User: Which surface of this bacterial addiction module antitoxin does the antibody Fv cover?

Target: MYTLLAKPAVEKDLYSINPKDLPALNEKIKSLMTQPRQSHTEKLRGTDGYRLRVGKYRILYEIDDKSKTVTVCKVLHRKEAYR

Starting Fv: VH: QVQLQESGPGLVAPSQSLSITCTVSGFSLSDYFFNWVRQPPGKGLEWLGMIYTSGSTNYNSALKSRLSISKDNSKSQVFLKMNSLHTDDTARYYCARLSGSIMDYWGQGTTVTVSS VL: DIVLTQSPASLSASVGETVTITCRASGNLLVIVAWYQQKQGKSPQLLVYYIDDLADGVPSRFSGSGSGTQYSLKINSLQPDDFGSYYCQHQGERSTFGGGTKLEIK

The predicted pose of the binder on its target:
């Protein structure tokens, strides 16, 4: 089981999220501890970063297999994730 | 059996430094993150900082200029150092193992009193 | 920087009553929310993690709930052994504790 961490910037990202969407986001983020690489996971080129889709949101995270750590870096609305 | 035990100086004068050692057993130090947490008498819990398996650290932003956390995997020890002590630093100091983003095992804590 | 505000700061209740302790965050939190119990003179012990998961050996009369900025710990059918202090906590790369709730049993 991986240790789940979140960067401080994620606190600000969550401020604008509709509270109705938080349960689904939390369930998917929690699943990263047992399945850090899922069928909807995209590895970002040139980085240790990954992107996971949850409805209209994107979860950006990093995986460190040596330390067994998943770090959530950003949570973006789909429109903002293309910037 | 998983055990964590803090050992510290007890009484320290203001402006001096505090060093606390957390000795662990029953598991490999190199496999876990660790939190340091303190509790002033009659008050709540305050997070001080965290050390990663890699040895990287994150600190409480209000205290980070005075804090240093390190470890020695071969000795099964995690260290906390705090400089420039004030009487407000009087507290019970705990180390806690972090697994799955939770503090599943805590030491019994060691009391440090900062007094003239 | 997240601030966690617990209420009430102290609470007296009788054995068999149901109590609820609340934790309000200054911003929305992820799933990494925990509750700890601390009996007088002892180290804190994990009760609830990931908002609503019970730690091993914790009775089912304890339950966690919440999302966004509002979280609660509920204790059904209060027992004498439940007296002590309770803390909510959020863990990320940095961690924050609530101010604590002291539960006194009549």

Model: It covers the N-terminal strand around Leu5, the helices carrying Leu14 and Lys30, and a loop and strand around Ser67 and Thr69. Numbering is sequential along each chain; H: and L: mark heavy and light chain residues, and target residues have no prefix. All structures, and all gains or losses in binding, are computed rather than measured. Each variant is built on the best design so far and compared with it.

User: What happens with H:phenylalanine 33 to histidine plus H:glycine 100 to alanine?

Model: This variant is predicted to bind much more tightly, and both substitutions are kept. In CDR-H1, H:Phe33 packs against Leu5 and Thr69, whereas histidine hydrogen-bonds to Thr69. In CDR-H3, alanine preserves glycine's backbone hydrogen bond to Thr3 and adds contact with Met1. L:Glu93 also gains a salt bridge with Lys7. This comparison cannot divide the credit.

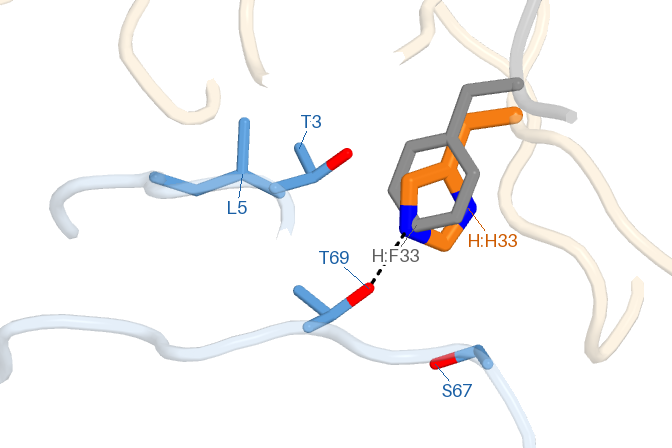
H:phenylalanine 33 to histidine near Leu5 and Thr69, with the old side chain gray, the new one orange and target residues blue. Throughout, dashed lines are the polar contacts of just the one model drawn; the description keeps to bonds found in a majority of the models.

User: And L:leucine 29 to phenylalanine?

Model: It is expected to hurt. Either side chain in CDR-L1 only grazes Leu14 and Asn26, but L:Val31 loses its backbone hydrogen bond to Asn26, and the Lys7 salt bridge goes. The ring may distort the loop.

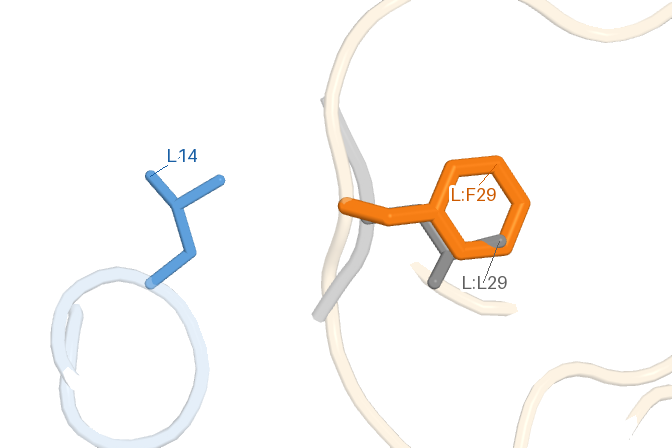
L:leucine 29 to phenylalanine beside Leu14.

User: What about H:serine 101 to tryptophan?

Model: Predicted binding is far weaker. This CDR-H3 serine hydrogen-bonds to the Leu4 backbone, while the variant has no reliable placement on the target. Tryptophan is probably too large here.

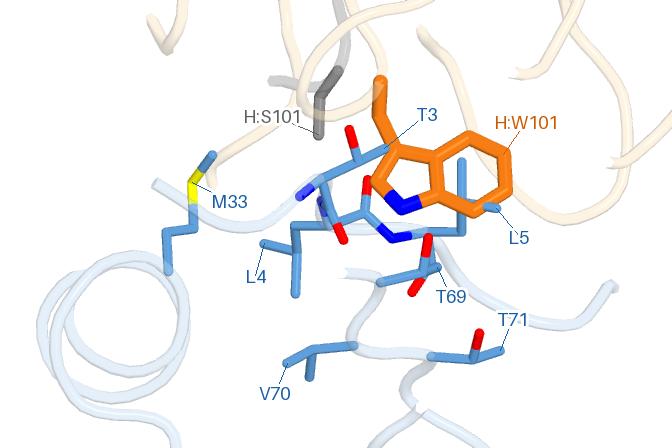
H:serine 101 to tryptophan, overlaid on the earlier design's pose, near Thr3, Leu4 and Leu5.

User: Next door, H:serine 99 to lysine?

Model: Binding is expected to stay about the same, so serine remains. Both residues just brush Thr3, and the added charge finds no partner.

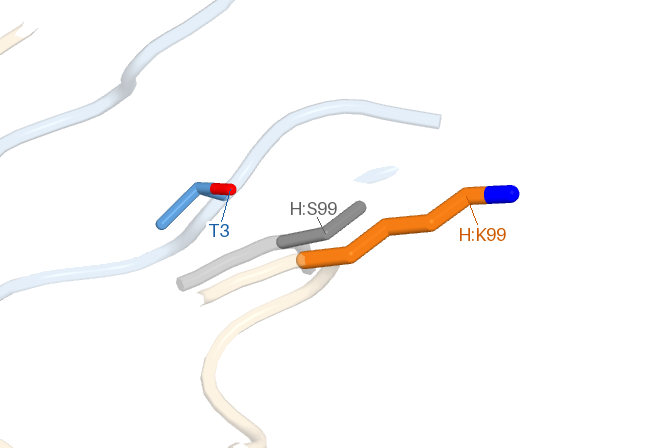
H:serine 99 to lysine beside Thr3.

User: How does H:leucine 98 to tyrosine fare?

Model: It is predicted to bind much more weakly. Leucine rests against Thr3, and tyrosine reaches Leu5 too. However, L:Glu93 loses Ala6 and its Lys7 salt bridge, and L:Arg94 leaves Pro8, suggesting that the extra bulk displaces CDR-L3.

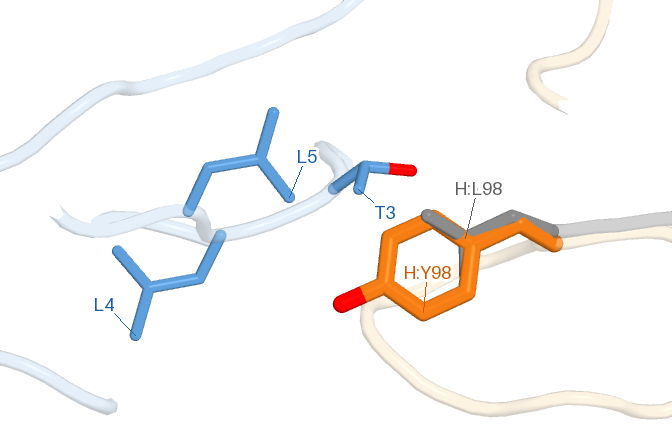
H:leucine 98 to tyrosine near Thr3, Leu4 and Leu5.

User: Suppose we combine H:leucine 98 to arginine with L:tyrosine 50 to glutamate?

Model: The pair is expected to hurt badly. Charges replace the leucine against Thr3 and the CDR-L2 ring against Lys30 and Met33, and no dependable complex emerges. Either substitution, or both, could be responsible.

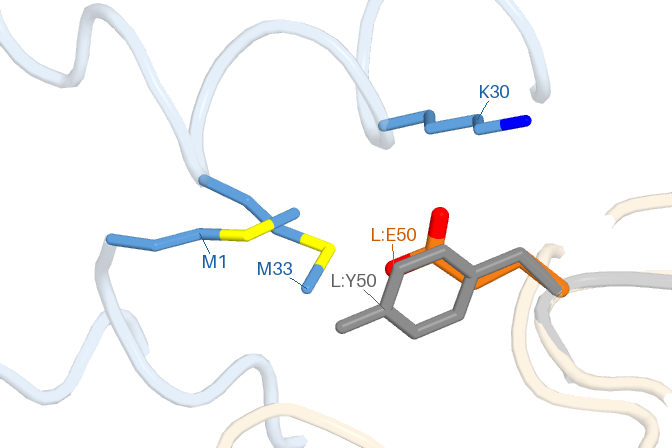
L:tyrosine 50 to glutamate near Lys30 and Met33.

User: What does L:asparagine 28 to methionine do?

Model: Predicted binding hardly changes, and asparagine stays. Methionine gives up a hydrogen bond to the Leu14 backbone, keeps the packing against Leu14 and Leu22, and adds Tyr15. The extra nonpolar contact may offset the lost bond.

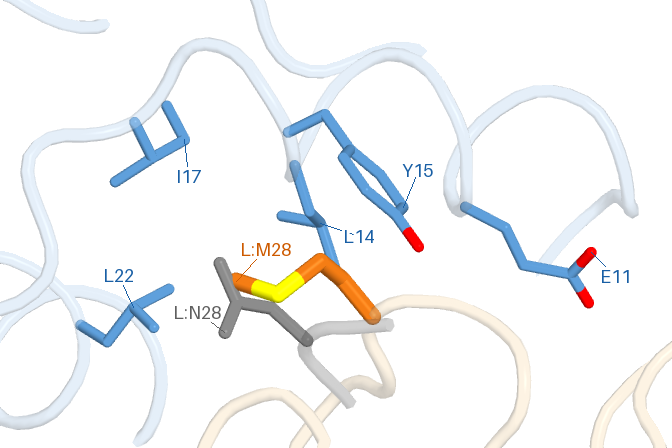
L:asparagine 28 to methionine near Leu14, Tyr15 and Leu22.

User: And L:leucine 30 to glutamine?

Model: Much weaker binding is predicted. This CDR-L1 leucine nestles against Val10, Leu14 and Val72. Glutamine only skims the area, and L:Val31 loses its bond to Asn26. A polar amide likely suits this hydrophobic patch poorly.

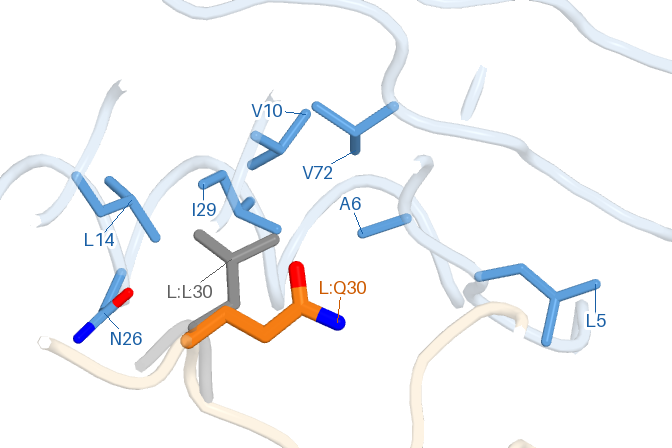
L:leucine 30 to glutamine among Val10, Leu14, Ile29 and Val72.

User: What comes of L:isoleucine 51 to histidine?

Model: It is expected to hurt considerably. In CDR-L2, isoleucine lightly touches Asn26, and histidine makes no lasting contact. CDR-L3 also loses contacts with Ala6, Lys7 and Pro8, a distant effect that the local change doesn't explain.

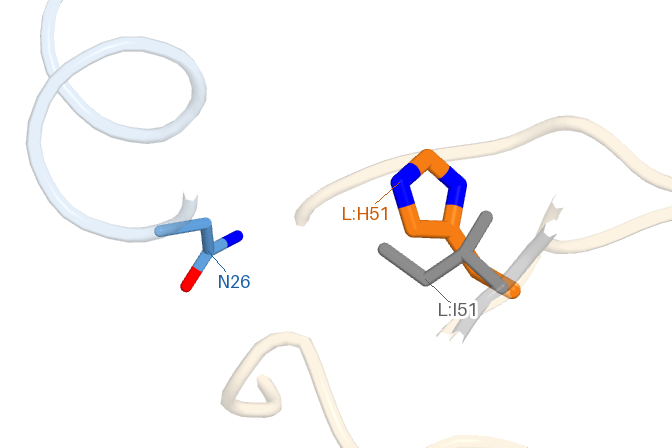
L:isoleucine 51 to histidine beside Asn26.

User: How about H:tyrosine 52 to leucine?

Model: The variant is predicted to bind more tightly and becomes the best design so far. The CDR-H2 tyrosine packs against Leu5, which leucine scarcely reaches, while L:Glu93 shifts its packing from Ala6 to Leu5. Removing the ring may let the strand settle better, though the contacts leave the cause unclear.

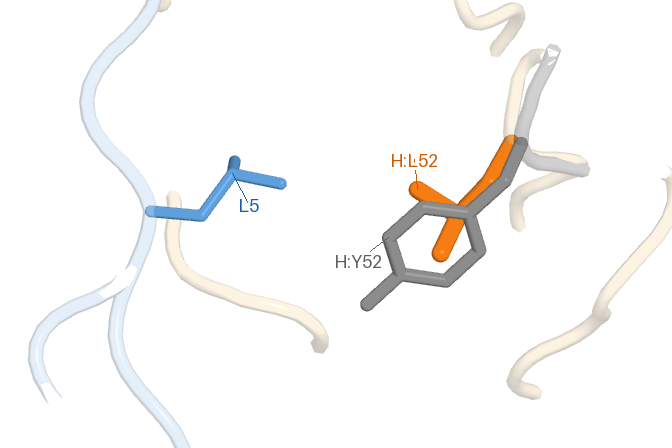
H:tyrosine 52 to leucine beside Leu5.

User: What about L:tyrosine 50 to aspartate?

Model: Binding is predicted to weaken. Aspartate still touches Lys30 but forms no salt bridge and loses Met33, so the ring's broad surface seems more useful than a charge. L:Asp1 also ends up near the like-charged Glu11.

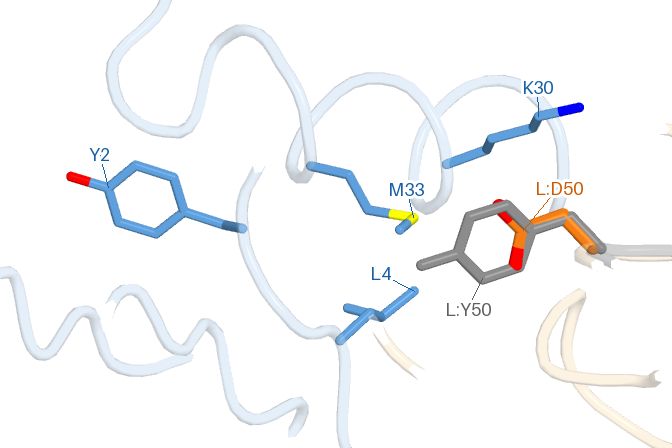
L:tyrosine 50 to aspartate near Leu4, Lys30 and Met33.

User: And H:serine 101 to alanine?

Model: This is expected to help, and it is carried forward. The hydrogen bond to Leu4 disappears, and alanine has no stable target contact. Yet packing appears between H:His33 and Leu5, H:Ala100 and Met1, and L:Tyr50 and Leu4. Given the tryptophan result, a small residue probably lets its neighbors approach.

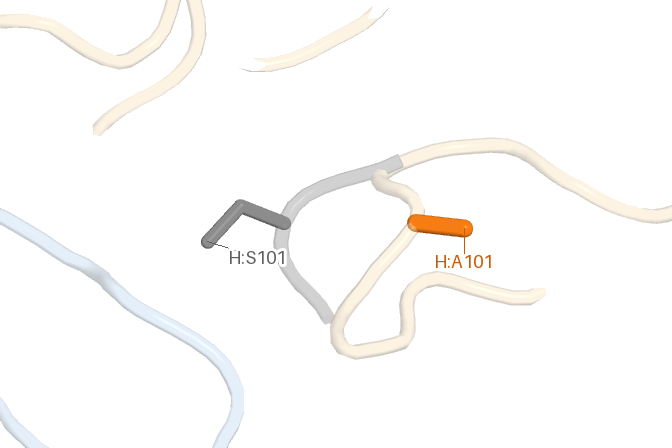
H:serine 101 to alanine, with the old binder overlaid on the new pose and no target residue near enough to draw.

User: What if we revert H:histidine 33 to phenylalanine?

Model: The reversal is predicted to bind far more weakly. Phenylalanine packs against Thr3 and Leu5 but cannot hydrogen-bond to Thr69, and the Lys7 salt bridge and some Met1 and Leu4 contacts vanish. This isolates histidine's value, which plausibly comes from a ring that both packs and bonds.

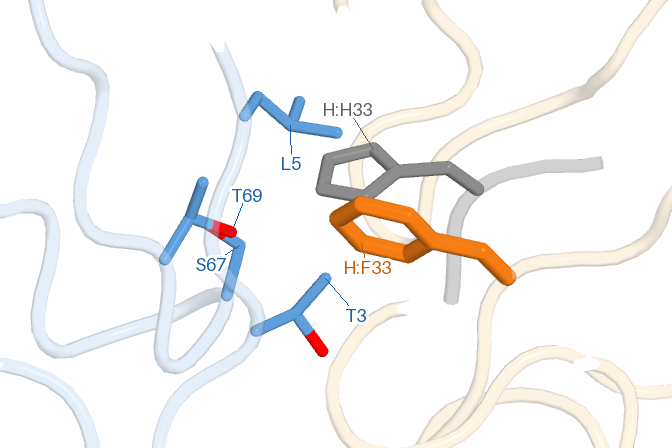
H:histidine 33 to phenylalanine near Thr3, Leu5 and Thr69.

User: How does H:serine 99 to tryptophan with L:glycine 92 to valine fare?

Model: Together they are expected to hurt greatly. Tryptophan reaches Met1, and valine in CDR-L3 packs against Ala6, where the old residues made only glancing target contacts. But H:His33 loses Leu5, L:Leu30 loses Val72, and L:Asn28 loses a hydrogen bond to the Ile17 backbone. Either larger side chain might be prying the interface open.

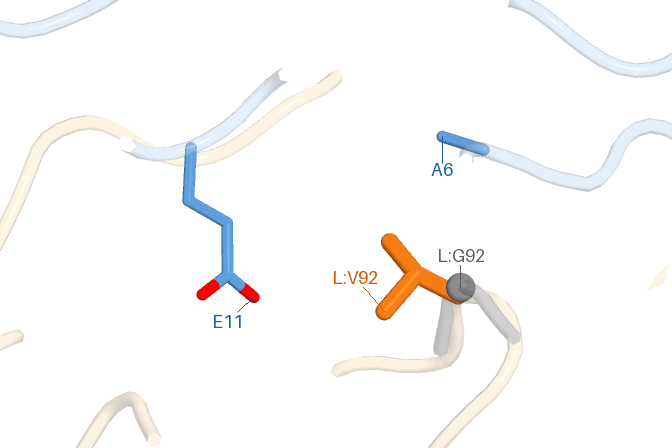
L:glycine 92 to valine near Ala6 and Glu11.

User: What of H:aspartate 31 to glycine?

Model: Predicted binding is essentially unchanged, so aspartate stays. It sits in CDR-H1 and only skirts Lys66 and Ser67, while glycine brushes Ser67 alone. The charge apparently contributes little.

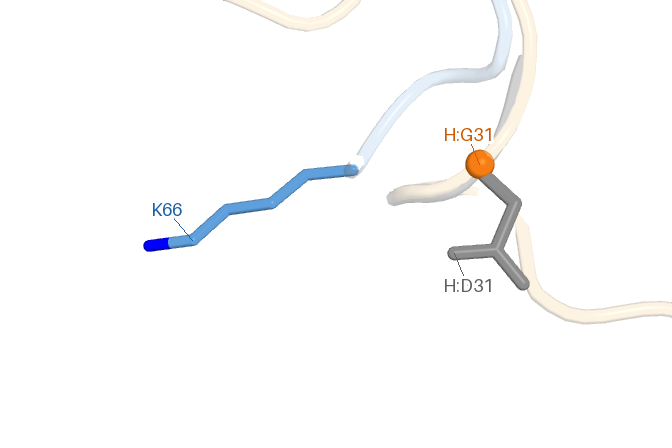
H:aspartate 31 to glycine beside Lys66.

User: And H:alanine 100 to glutamine with L:leucine 30 to alanine?

Model: This variant is predicted to bind much more weakly. Glutamine keeps Met1 but loses the backbone bond to Thr3, while alanine gives up leucine's packing against Val10, Leu14, Ile29 and Val72. Emptying that patch fits the earlier result at L:Leu30, but the two effects cannot be separated.

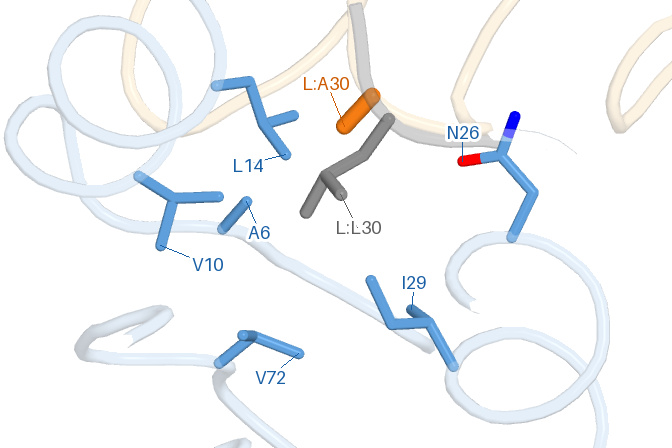
L:leucine 30 to alanine among Val10, Leu14, Ile29 and Val72.

User: Which design comes out best?

Model: The one carrying H:His33, H:Leu52, H:Ala100 and H:Ala101. It is predicted to bind much more tightly than the start, with a confidently modelled interface.

Final Fv: VH: QVQLQESGPGLVAPSQSLSITCTVSGFSLSDYHFNWVRQPPGKGLEWLGMILTSGSTNYNSALKSRLSISKDNSKSQVFLKMNSLHTDDTARYYCARLSAAIMDYWGQGTTVTVSS VL: DIVLTQSPASLSASVGETVTITCRASGNLLVIVAWYQQKQGKSPQLLVYYIDDLADGVPSRFSGSGSGTQYSLKINSLQPDDFGSYYCQHQGERSTFGGGTKLEIK

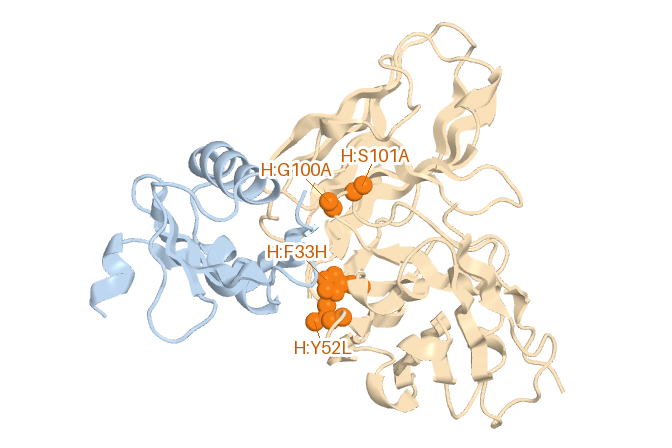
The final complex, with the target pale blue, the binder pale orange and side chains that differ from the start as orange spheres.

User: So what does this target want from a binder?

Model: The predictions favor a close fit along the N-terminal strand. H:His33 offers a polar ring to Leu5 and Thr69, H:Ala100 meets Met1 and bonds to Thr3 through its backbone, and L:Glu93 bonds to the Ala6 backbone and pairs with Lys7. Nearby, they favor alanine at H:101 and leucine over tyrosine at H:52 and H:98.

On the helices, they favor hydrophobic L:Leu30 against Val10, Leu14 and Ile29, and aromatic L:Tyr50 against Lys30 and Met33, with L:Asp52 and L:Asp53 supplying salt bridges to Lys30. H:31, H:99 and L:28 each tolerate the lone substitution tried there.

They disfavor large rings at H:98, H:101 and L:29, phenylalanine at H:33, histidine at L:51, a polar side chain at L:30 and an acidic one at L:50.